The starting design was a helical minibinder of 63 residues, modelled against an NlpC/P60 domain-containing protein. All structures and binding outcomes described here were computed, and no affinity measurement supports them.

Target sequence: MHRACTEFFGIEYNPKGWDCVDLTLAVQRKLFGRGFSVPEDRTQARRQQLNLFRQNLVHTSNPTTGDVALMRDTGRSRADHIGTVFIIGGELCILHTTERTDTLFTRARLLSDLGITLEDYYTWRS

Starting binder sequence: MNYIKDLVEKILDGELNKKEAKKEAKKTYKKVVKKKKKSKKEKKEYKFEFFEQMSFILEYVYN

A model of the two together, with the target as the first chain:
């Protein structure tokens, strides 16, 4: 278990301040040292951070701790749900937040119980 | 107060045995769900996921 991720457990989902993008950006910055600039405006900060992710992430078929999972939530036309991968006891888990669960990790093989489809994994370009 | 963080840290720090941890998880769930502004259906889904996560943590730490 990655002890540092306990800081995020149970934080309530909030579409105005703590959605899946907010969580993932915070996890990647605080635990993995990525996304180093934070502008004062949340909307601009999110766009800048996501652009950095897009420029520095590549698809992987063998995800590991610190990688990014791209998912499709129930009824969405695009895969716009994201989370951070953690390998725990050999199990692939996703630390993410949803309106239904707030912030927690979910074993990837159980995402379908939440109506969420795993689309792709991305790892950071070396 | 972040009841979930506090519980998980106690488990990771070895302050609870498996039986105690299960009991504390039930207490923690009751404290957390009282604060939720969720429908009956949404609370049922939350309950399932809360205890699925706790079951996994307990299995990882104590097995």
């Amino acid at each position: 278990m990655h002890r540092a991720c306990t800081e995020f457990f149970g934080i309530e989902y909030n579409p105005k301040g703590w959605d899946c993008v907010d969580l993932t950006l915070a996890v990647q910055r605080k635990l993995f040292g990525r996304g180093f600039s934070v502008p004062e405006d949340r909307t601009q900060a999110r766009r800048q951070q996501l652009n950095l992710f897009r420029q520095n992430l590549v698809h992987t078929s063998n995800p590991t701790t610190g990688d990014v999972a791209l998912m499709r939530d129930t009824g969405r036309s695009r895969a716009d749900h994201i989370g951070t991968v953690f390998i725990i006891g050999g199990e692939l888990c996703i630390l993410h937040t949803t309106e239904r669960t707030d912030t927690l990790f979910t074993r990837a093989r159980l995402l379908s119980d939440l109506g969420i489809t795993l689309e792709d994994y991305y790892t950071w370009r070396s | 107060m972040n009841y979930i963080k506090d519980l998980v840290e106690k488990i990771l720090d070895g302050e609870l045995n498996k039986k105690e941890a299960k009991k504390e998880a039930k207490k923690t769930y009751k404290k957390v769900v009282k604060k939720k502004k969720k429908s009956k259906k949404e609370k049922k889904e939350y309950k399932f996921e809360f205890f699925e996560q706790m079951s996994f943590i307990l299995e990882y730490v104590y097995n």

The binder's first helix lay along the target's N-terminal region, with Lys5, Val8 and Leu12 against target Met1, Arg3, Thr6, Glu7 and Phe9, and Asp13 paired with target Arg3. Its third helix crossed the target's strands, where Gln53 hydrogen-bonded to the backbone of target Phe105 and Phe56 and Tyr60 covered target Ile88. Between these helices, the binder's loop lysines, Lys36 and Lys38, reached target Asp102 and Glu99. Each candidate was made from, and compared with, the best design so far, here called the template.

With L12D+Y46Q in place, the binder was predicted to fall far short of the template. Binder Leu12 had rested against target Met1 and Arg3, and binder Tyr46 against target Thr101, but the candidate could not be placed reliably. Both replacements exchanged a large contact surface for a smaller, polar one, so either may have been responsible.

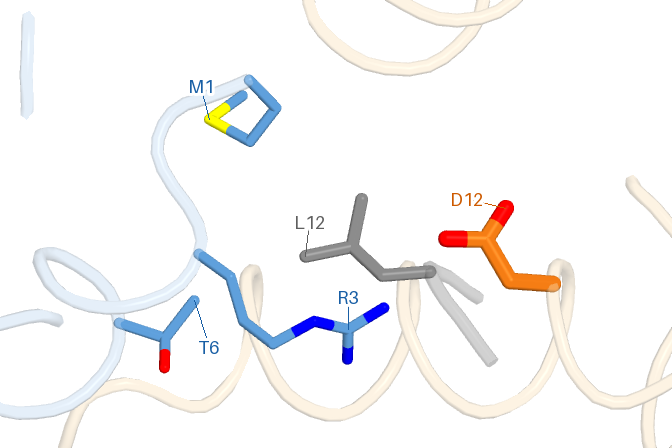
L12D overlaid on the template's pose near target Met1, Arg3 and Thr6, with the old side chain in gray, the new one in orange and target residues in blue. The close-ups each come from a single predicted structure, whose polar contacts are dashed; the description keeps to bonds found in a majority of the models.

In predicted binding, the K36R candidate was essentially unchanged. The arginine preserved the lysine's salt bridge to target Asp102, while also touching target Glu12 and hydrogen-bonding to the backbone of Gly10. Either positive residue seemed adequate in this binder loop, and the template kept its lysine.

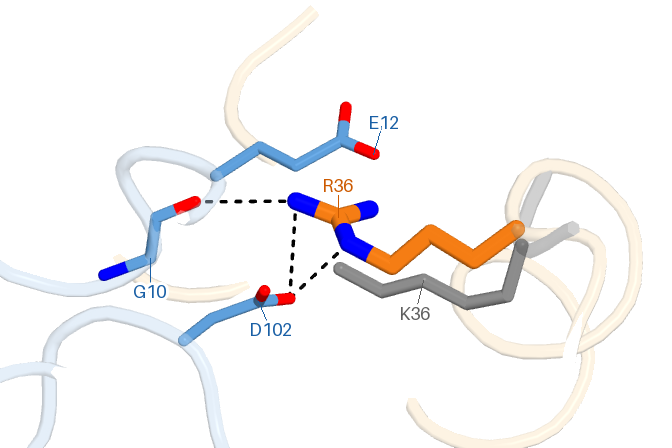
K36R beside target Gly10, Glu12 and Asp102.

As for I4P, the binder ended up with much weaker predicted binding. Binder Ile4 had only grazed target Phe9 and Gly10, yet its replacement left no dependable model of the complex. Proline lacks a backbone amide hydrogen and restricts the chain, so it may have distorted the start of the first helix.

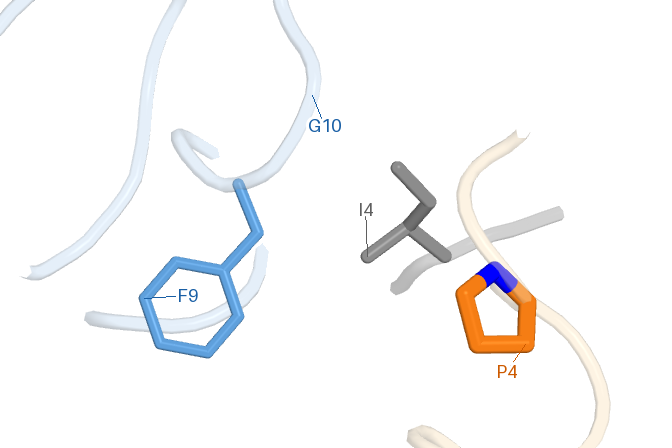
I4P near target Phe9 and Gly10.

When F56D was included, the binder was expected to underperform the template by a wide margin. The binder's phenylalanine had spanned target Ile88, Glu91, Cys93, Phe105 and Arg107, and with aspartate no convincing binding mode emerged. A short carboxylate was probably ill suited to this largely nonpolar patch, where it would shed water and lie near Glu91.

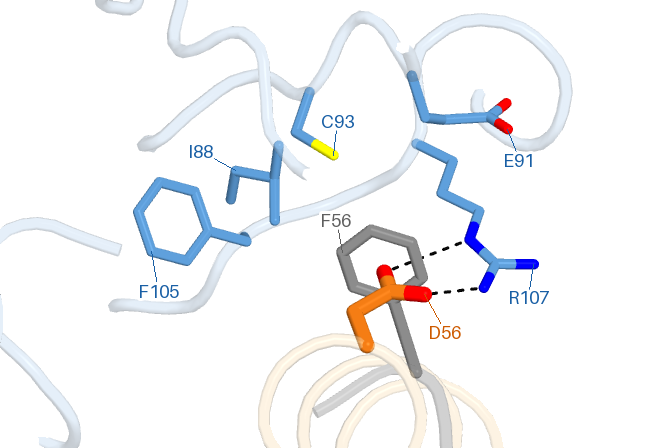
F56D with target Ile88, Glu91, Cys93, Phe105 and Arg107.

Carrying L12F+D13A, the binder appeared in the predictions to bind less well than the template. Binder Leu12 and Asp13 had both engaged target Arg3, through close contact and a salt bridge respectively, and the candidate's position on the target was uncertain. Alanine could not supply the charge and phenylalanine may have fitted poorly, but the two effects were not separable.

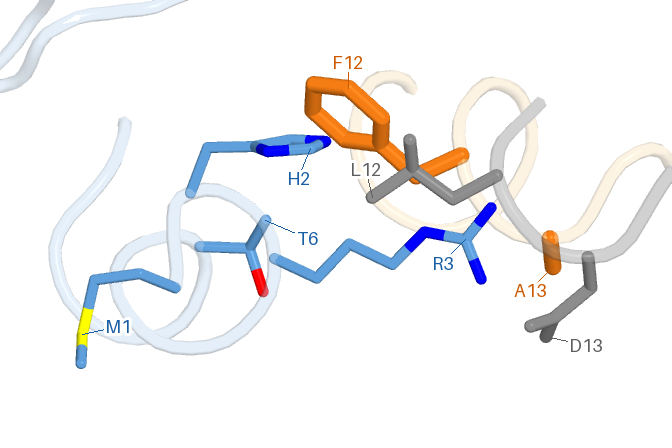
L12F+D13A near target Met1, His2, Arg3 and Thr6.

The modelled binding of the E49R candidate was about level with the template's. Like the glutamate before it, this third-helix arginine lay against target Thr101 and Leu114, and it also approached the similarly charged target Arg100. That charge reversal mattered so little suggested that both residues contributed mainly through their hydrocarbon stems. The replacement was not retained.

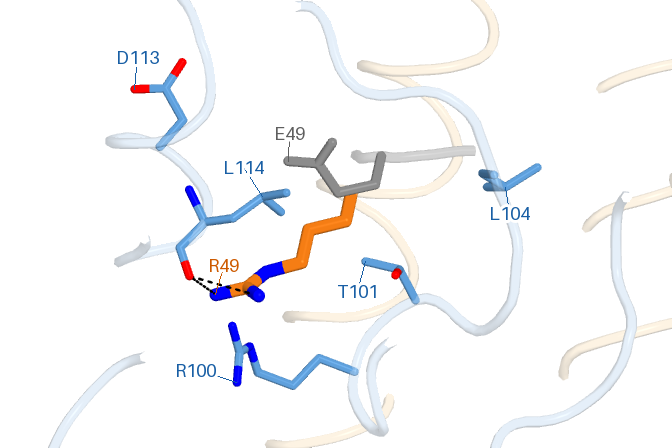
E49R among target Arg100, Thr101, Leu104, Asp113 and Leu114.

In the case of E9K+F48L, predicted binding ended up far poorer. Binder Glu9 had hydrogen-bonded to target Thr6, whereas binder Phe48 had scarcely reached target Asp113. A lysine near target Arg3 could have been repelled, but without a trustworthy model of the complex, and with both replacements present, this remained conjecture.

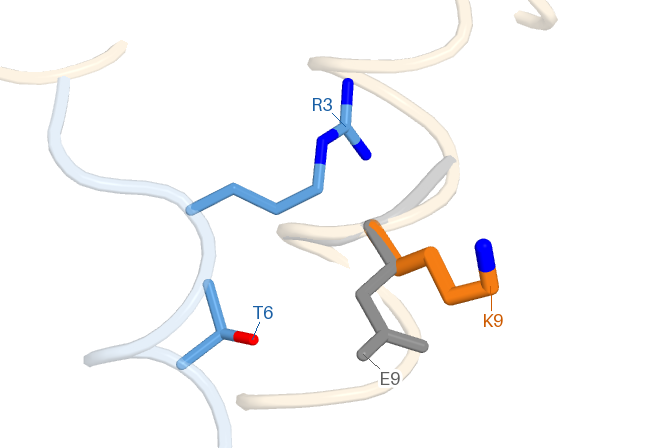
E9K superimposed on the template's pose, beside target Arg3 and Thr6.

With E49F included, the binder was computed to outbind the template by a large margin. The ring maintained the glutamate's contacts with target Thr101 and Leu114 and extended to Asp113. Elsewhere, binder Val8 and Glu9 settled against target Thr6, and binder Glu45 against target Arg100. A broad nonpolar face presumably covered the threonine and leucine better than either charged side chain had. This candidate became the template.

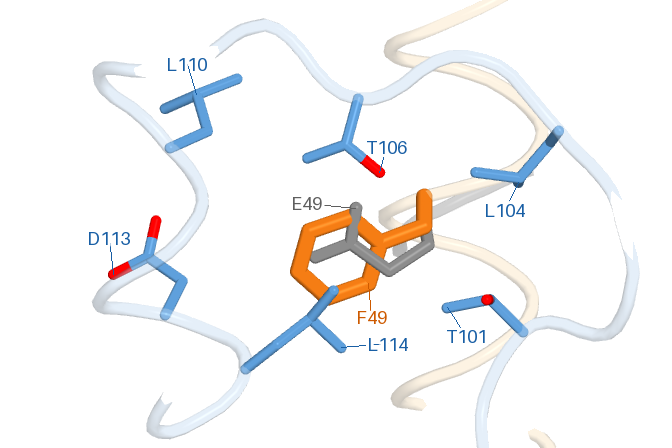
E49F among target Thr101, Leu104, Thr106, Leu110, Asp113 and Leu114.

Given K38R, the binder was predicted to match the template. The loop residue gave up its hydrogen bond to the backbone of target Glu99 for a salt bridge with target Asp102, while binder Lys36 took over the bond to Glu99. The loop seemed simply to have redistributed its partners, and Lys38 was kept.

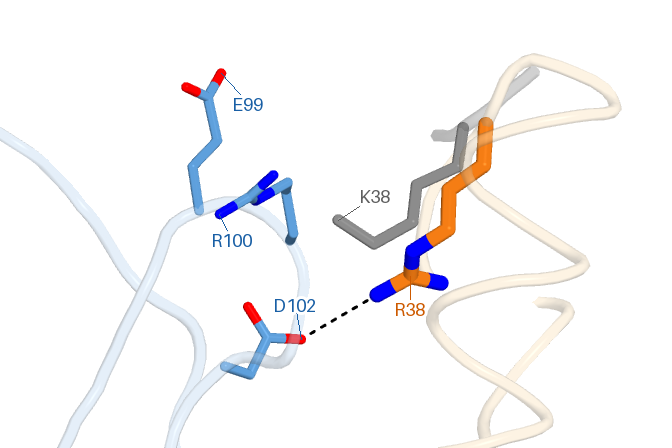
K38R near target Glu99, Arg100 and Asp102.

Predicted binding was impaired in the Y60P candidate. Near the end of the binder's third helix, the tyrosine had covered target Ile88 and Gly89, whereas proline made no lasting contact, and binder Phe56 also lost touch with target Glu91. The missing ring and a disturbed helical turn were both plausible causes.

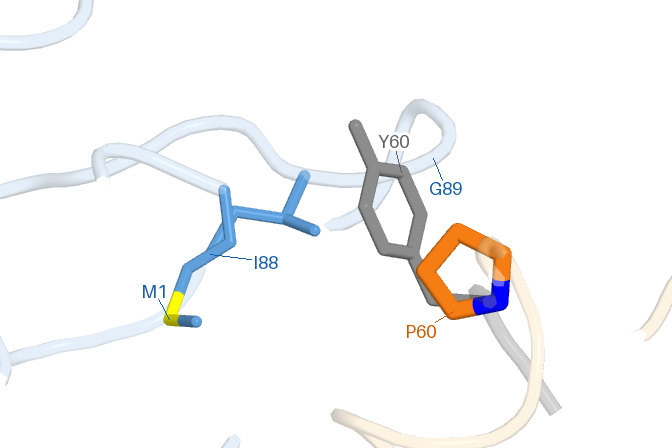
Y60P near target Met1, Ile88 and Gly89.

As for K5L, the binder came out weaker in the prediction. Leucine occupied the lysine's place against target Thr6 and Glu7, but binder Glu9 lost its contact with Thr6, hydrogen bond included. A positive charge may have suited the vicinity of Glu7, although no salt bridge had been seen there.

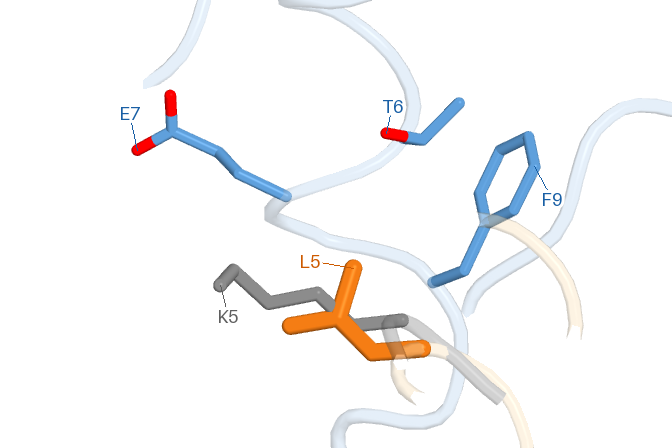
K5L beside target Thr6, Glu7 and Phe9.

With V32I+F49E present, the binder was expected to trail the template badly. Position 32, in the binder's second helix, had no persistent target contact with either side chain. The restored glutamate still met target Thr101 and Leu114 but not Asp113, and the neighbouring contacts that had arrived with Phe49 disappeared. Since E49F alone had produced a large predicted gain, its reversal was the likelier cause.

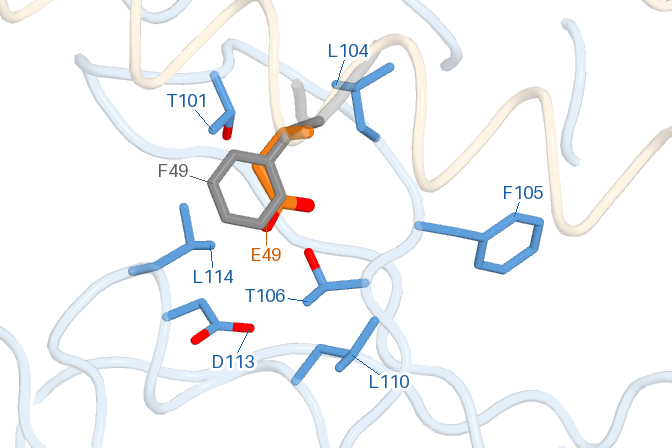
F49E with target Thr101, Leu104, Phe105, Thr106, Leu110, Asp113 and Leu114.

With V8T in place, the modelled binder appeared to keep pace with the template. Threonine, which closely resembles valine in shape, held the same contacts with target Thr6 and Phe9, and binder Glu9 acquired a salt bridge to target Arg3. The site evidently tolerated a hydroxyl group, but the template retained valine.

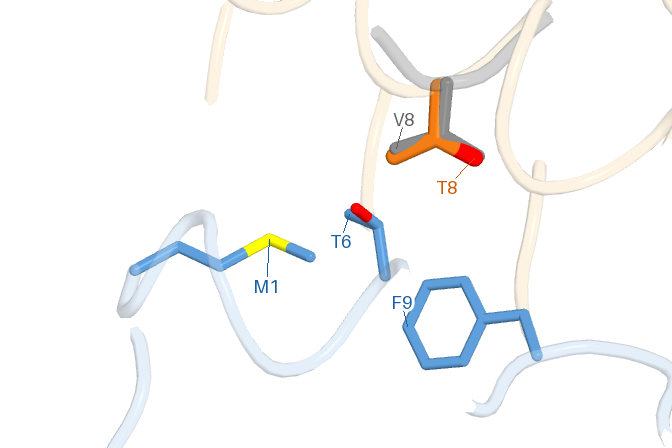
V8T beside target Met1, Thr6 and Phe9.

In terms of predicted binding, the E9D+E52D candidate was improved. In the binder's first helix, Asp9 kept the hydrogen bond to target Thr6 and added a salt bridge to target Arg3. In the third, Asp52 preserved the salt bridge to target Arg107 and the contact with Leu110. Shorter acids have less freedom to lose on binding, which may have helped. The new bridge was not a sufficient explanation, since a similar one had accompanied V8T without benefit. Neither replacement was tested alone, and both entered the template.

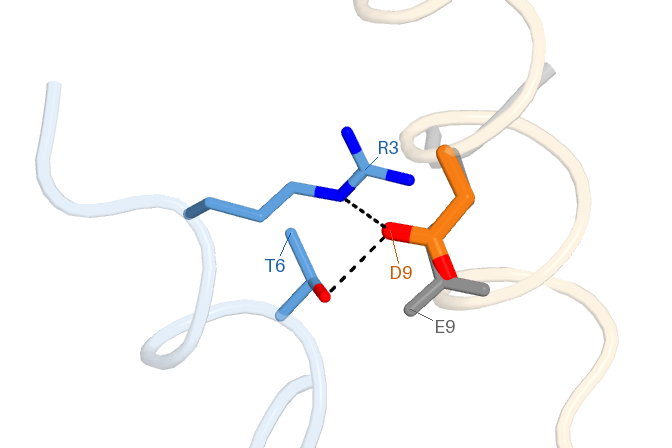
E9D beside target Arg3 and Thr6.

For L12Y, the result was weaker predicted binding. The tyrosine stayed against target Arg3 and gained a hydrogen bond to target His2, but binder Tyr60 lost both its contact with target Met1 and its hydrogen bond to that residue's backbone. The larger ring may have unsettled the target's N-terminus, at a cost that the new bond did not repay.

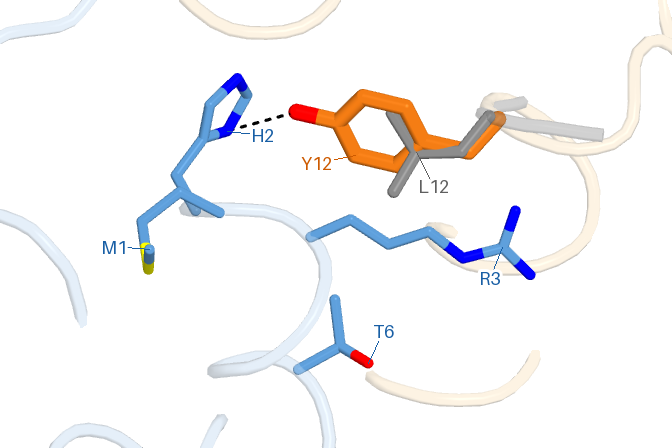
L12Y near target Met1, His2, Arg3 and Thr6.

When it included I4F+Y46M, the binder was computed to bind far more weakly than the template. Binder Phe4 touched target Gly10 as well as Phe9, Met46 remained against target Thr101, and the binder's N-terminal residues gained contacts. These changes did not account for the decline, which could not be assigned to either replacement.

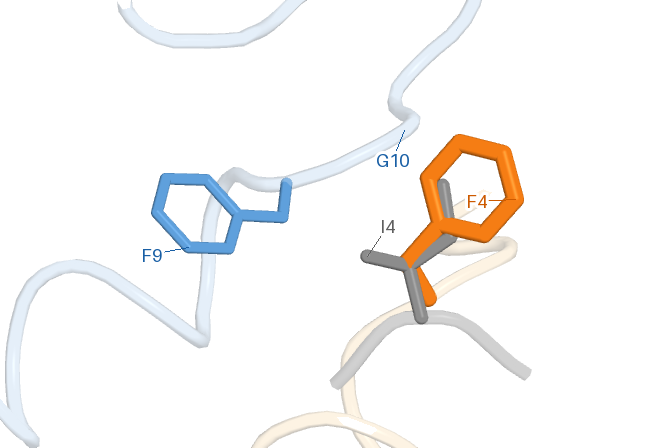
I4F beside target Phe9 and Gly10.

With F50V in place, the binder was predicted to underperform the template. Both side chains merely brushed target Leu104, but the distant salt bridge between binder Asp9 and target Arg3 was lost. The local contacts offered no explanation. Phe50 may have supported the binder's own fold, or valine may have been less favourable in the third helix.

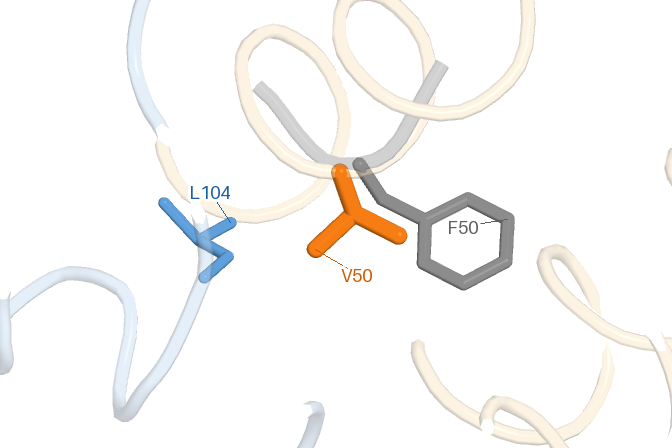
F50V near target Leu104.

Modelled binding was stronger for the F56I candidate. Isoleucine kept the contacts with target Ile88 and Cys93, left Glu91 and reached Arg107. Binder Ser55 gained a hydrogen bond to that arginine, and binder Asp52 moved against it while leaving target Leu110. Taken with F56D, this suggested that the site needed a nonpolar residue, and that a more compact one let its neighbours approach Arg107. The replacement was adopted.

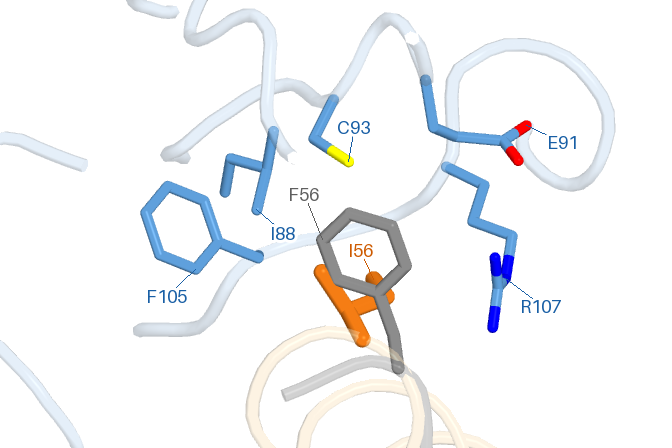
F56I with target Ile88, Glu91, Cys93, Phe105 and Arg107.

The best design overall therefore carried E9D+E49F+E52D+F56I. It was predicted to bind far better than the starting design, and its interface was modelled with confidence.

Final binder sequence: MNYIKDLVDKILDGELNKKEAKKEAKKTYKKVVKKKKKSKKEKKEYKFFFFDQMSIILEYVYN

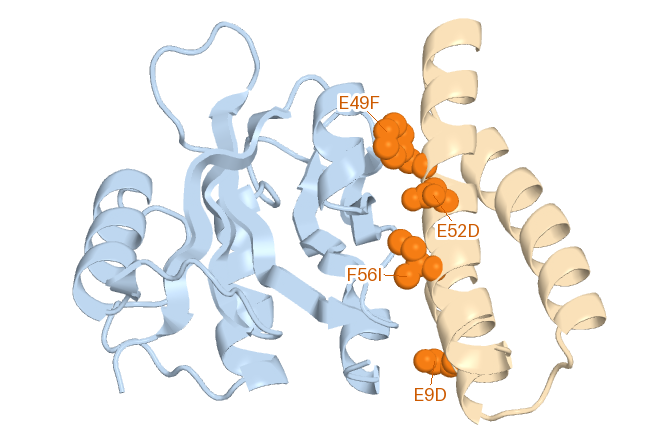
The complete final complex, with the target in pale blue, the binder in pale orange and the side chains that differ from the starting design as orange spheres.

For this target, the predictions favoured nonpolar side chains at two sites on the binder's third helix: phenylalanine at position 49, over target Thr101, Thr106 and Leu114, and isoleucine at position 56, against target Ile88 and Cys93. Tyr60 extended this surface, and Gln53, which was never varied, supplied a hydrogen bond to the backbone of target Phe105. Around these sites, the best model paired opposite charges. Binder Asp9 and Asp13 met target Arg3, binder Asp52 and Glu59 met target Arg107, and binder Glu45 met target Arg100. Lysine and arginine served about equally at binder positions 36 and 38, near target Glu99 and Asp102, as did valine and threonine at position 8.

The predictions disfavoured a charged residue in place of binder Phe49, aspartate at position 56, proline at 4 or 60, leucine at 5, tyrosine at 12 and valine at 50. Combinations that replaced binder Tyr46, neutralised Asp13 or made position 9 positive also fared poorly, although those effects were not isolated. Overall, the models preferred well-fitted nonpolar contacts bordered by acids facing the target's arginines, and additional polar contacts alone did not reliably improve predicted binding.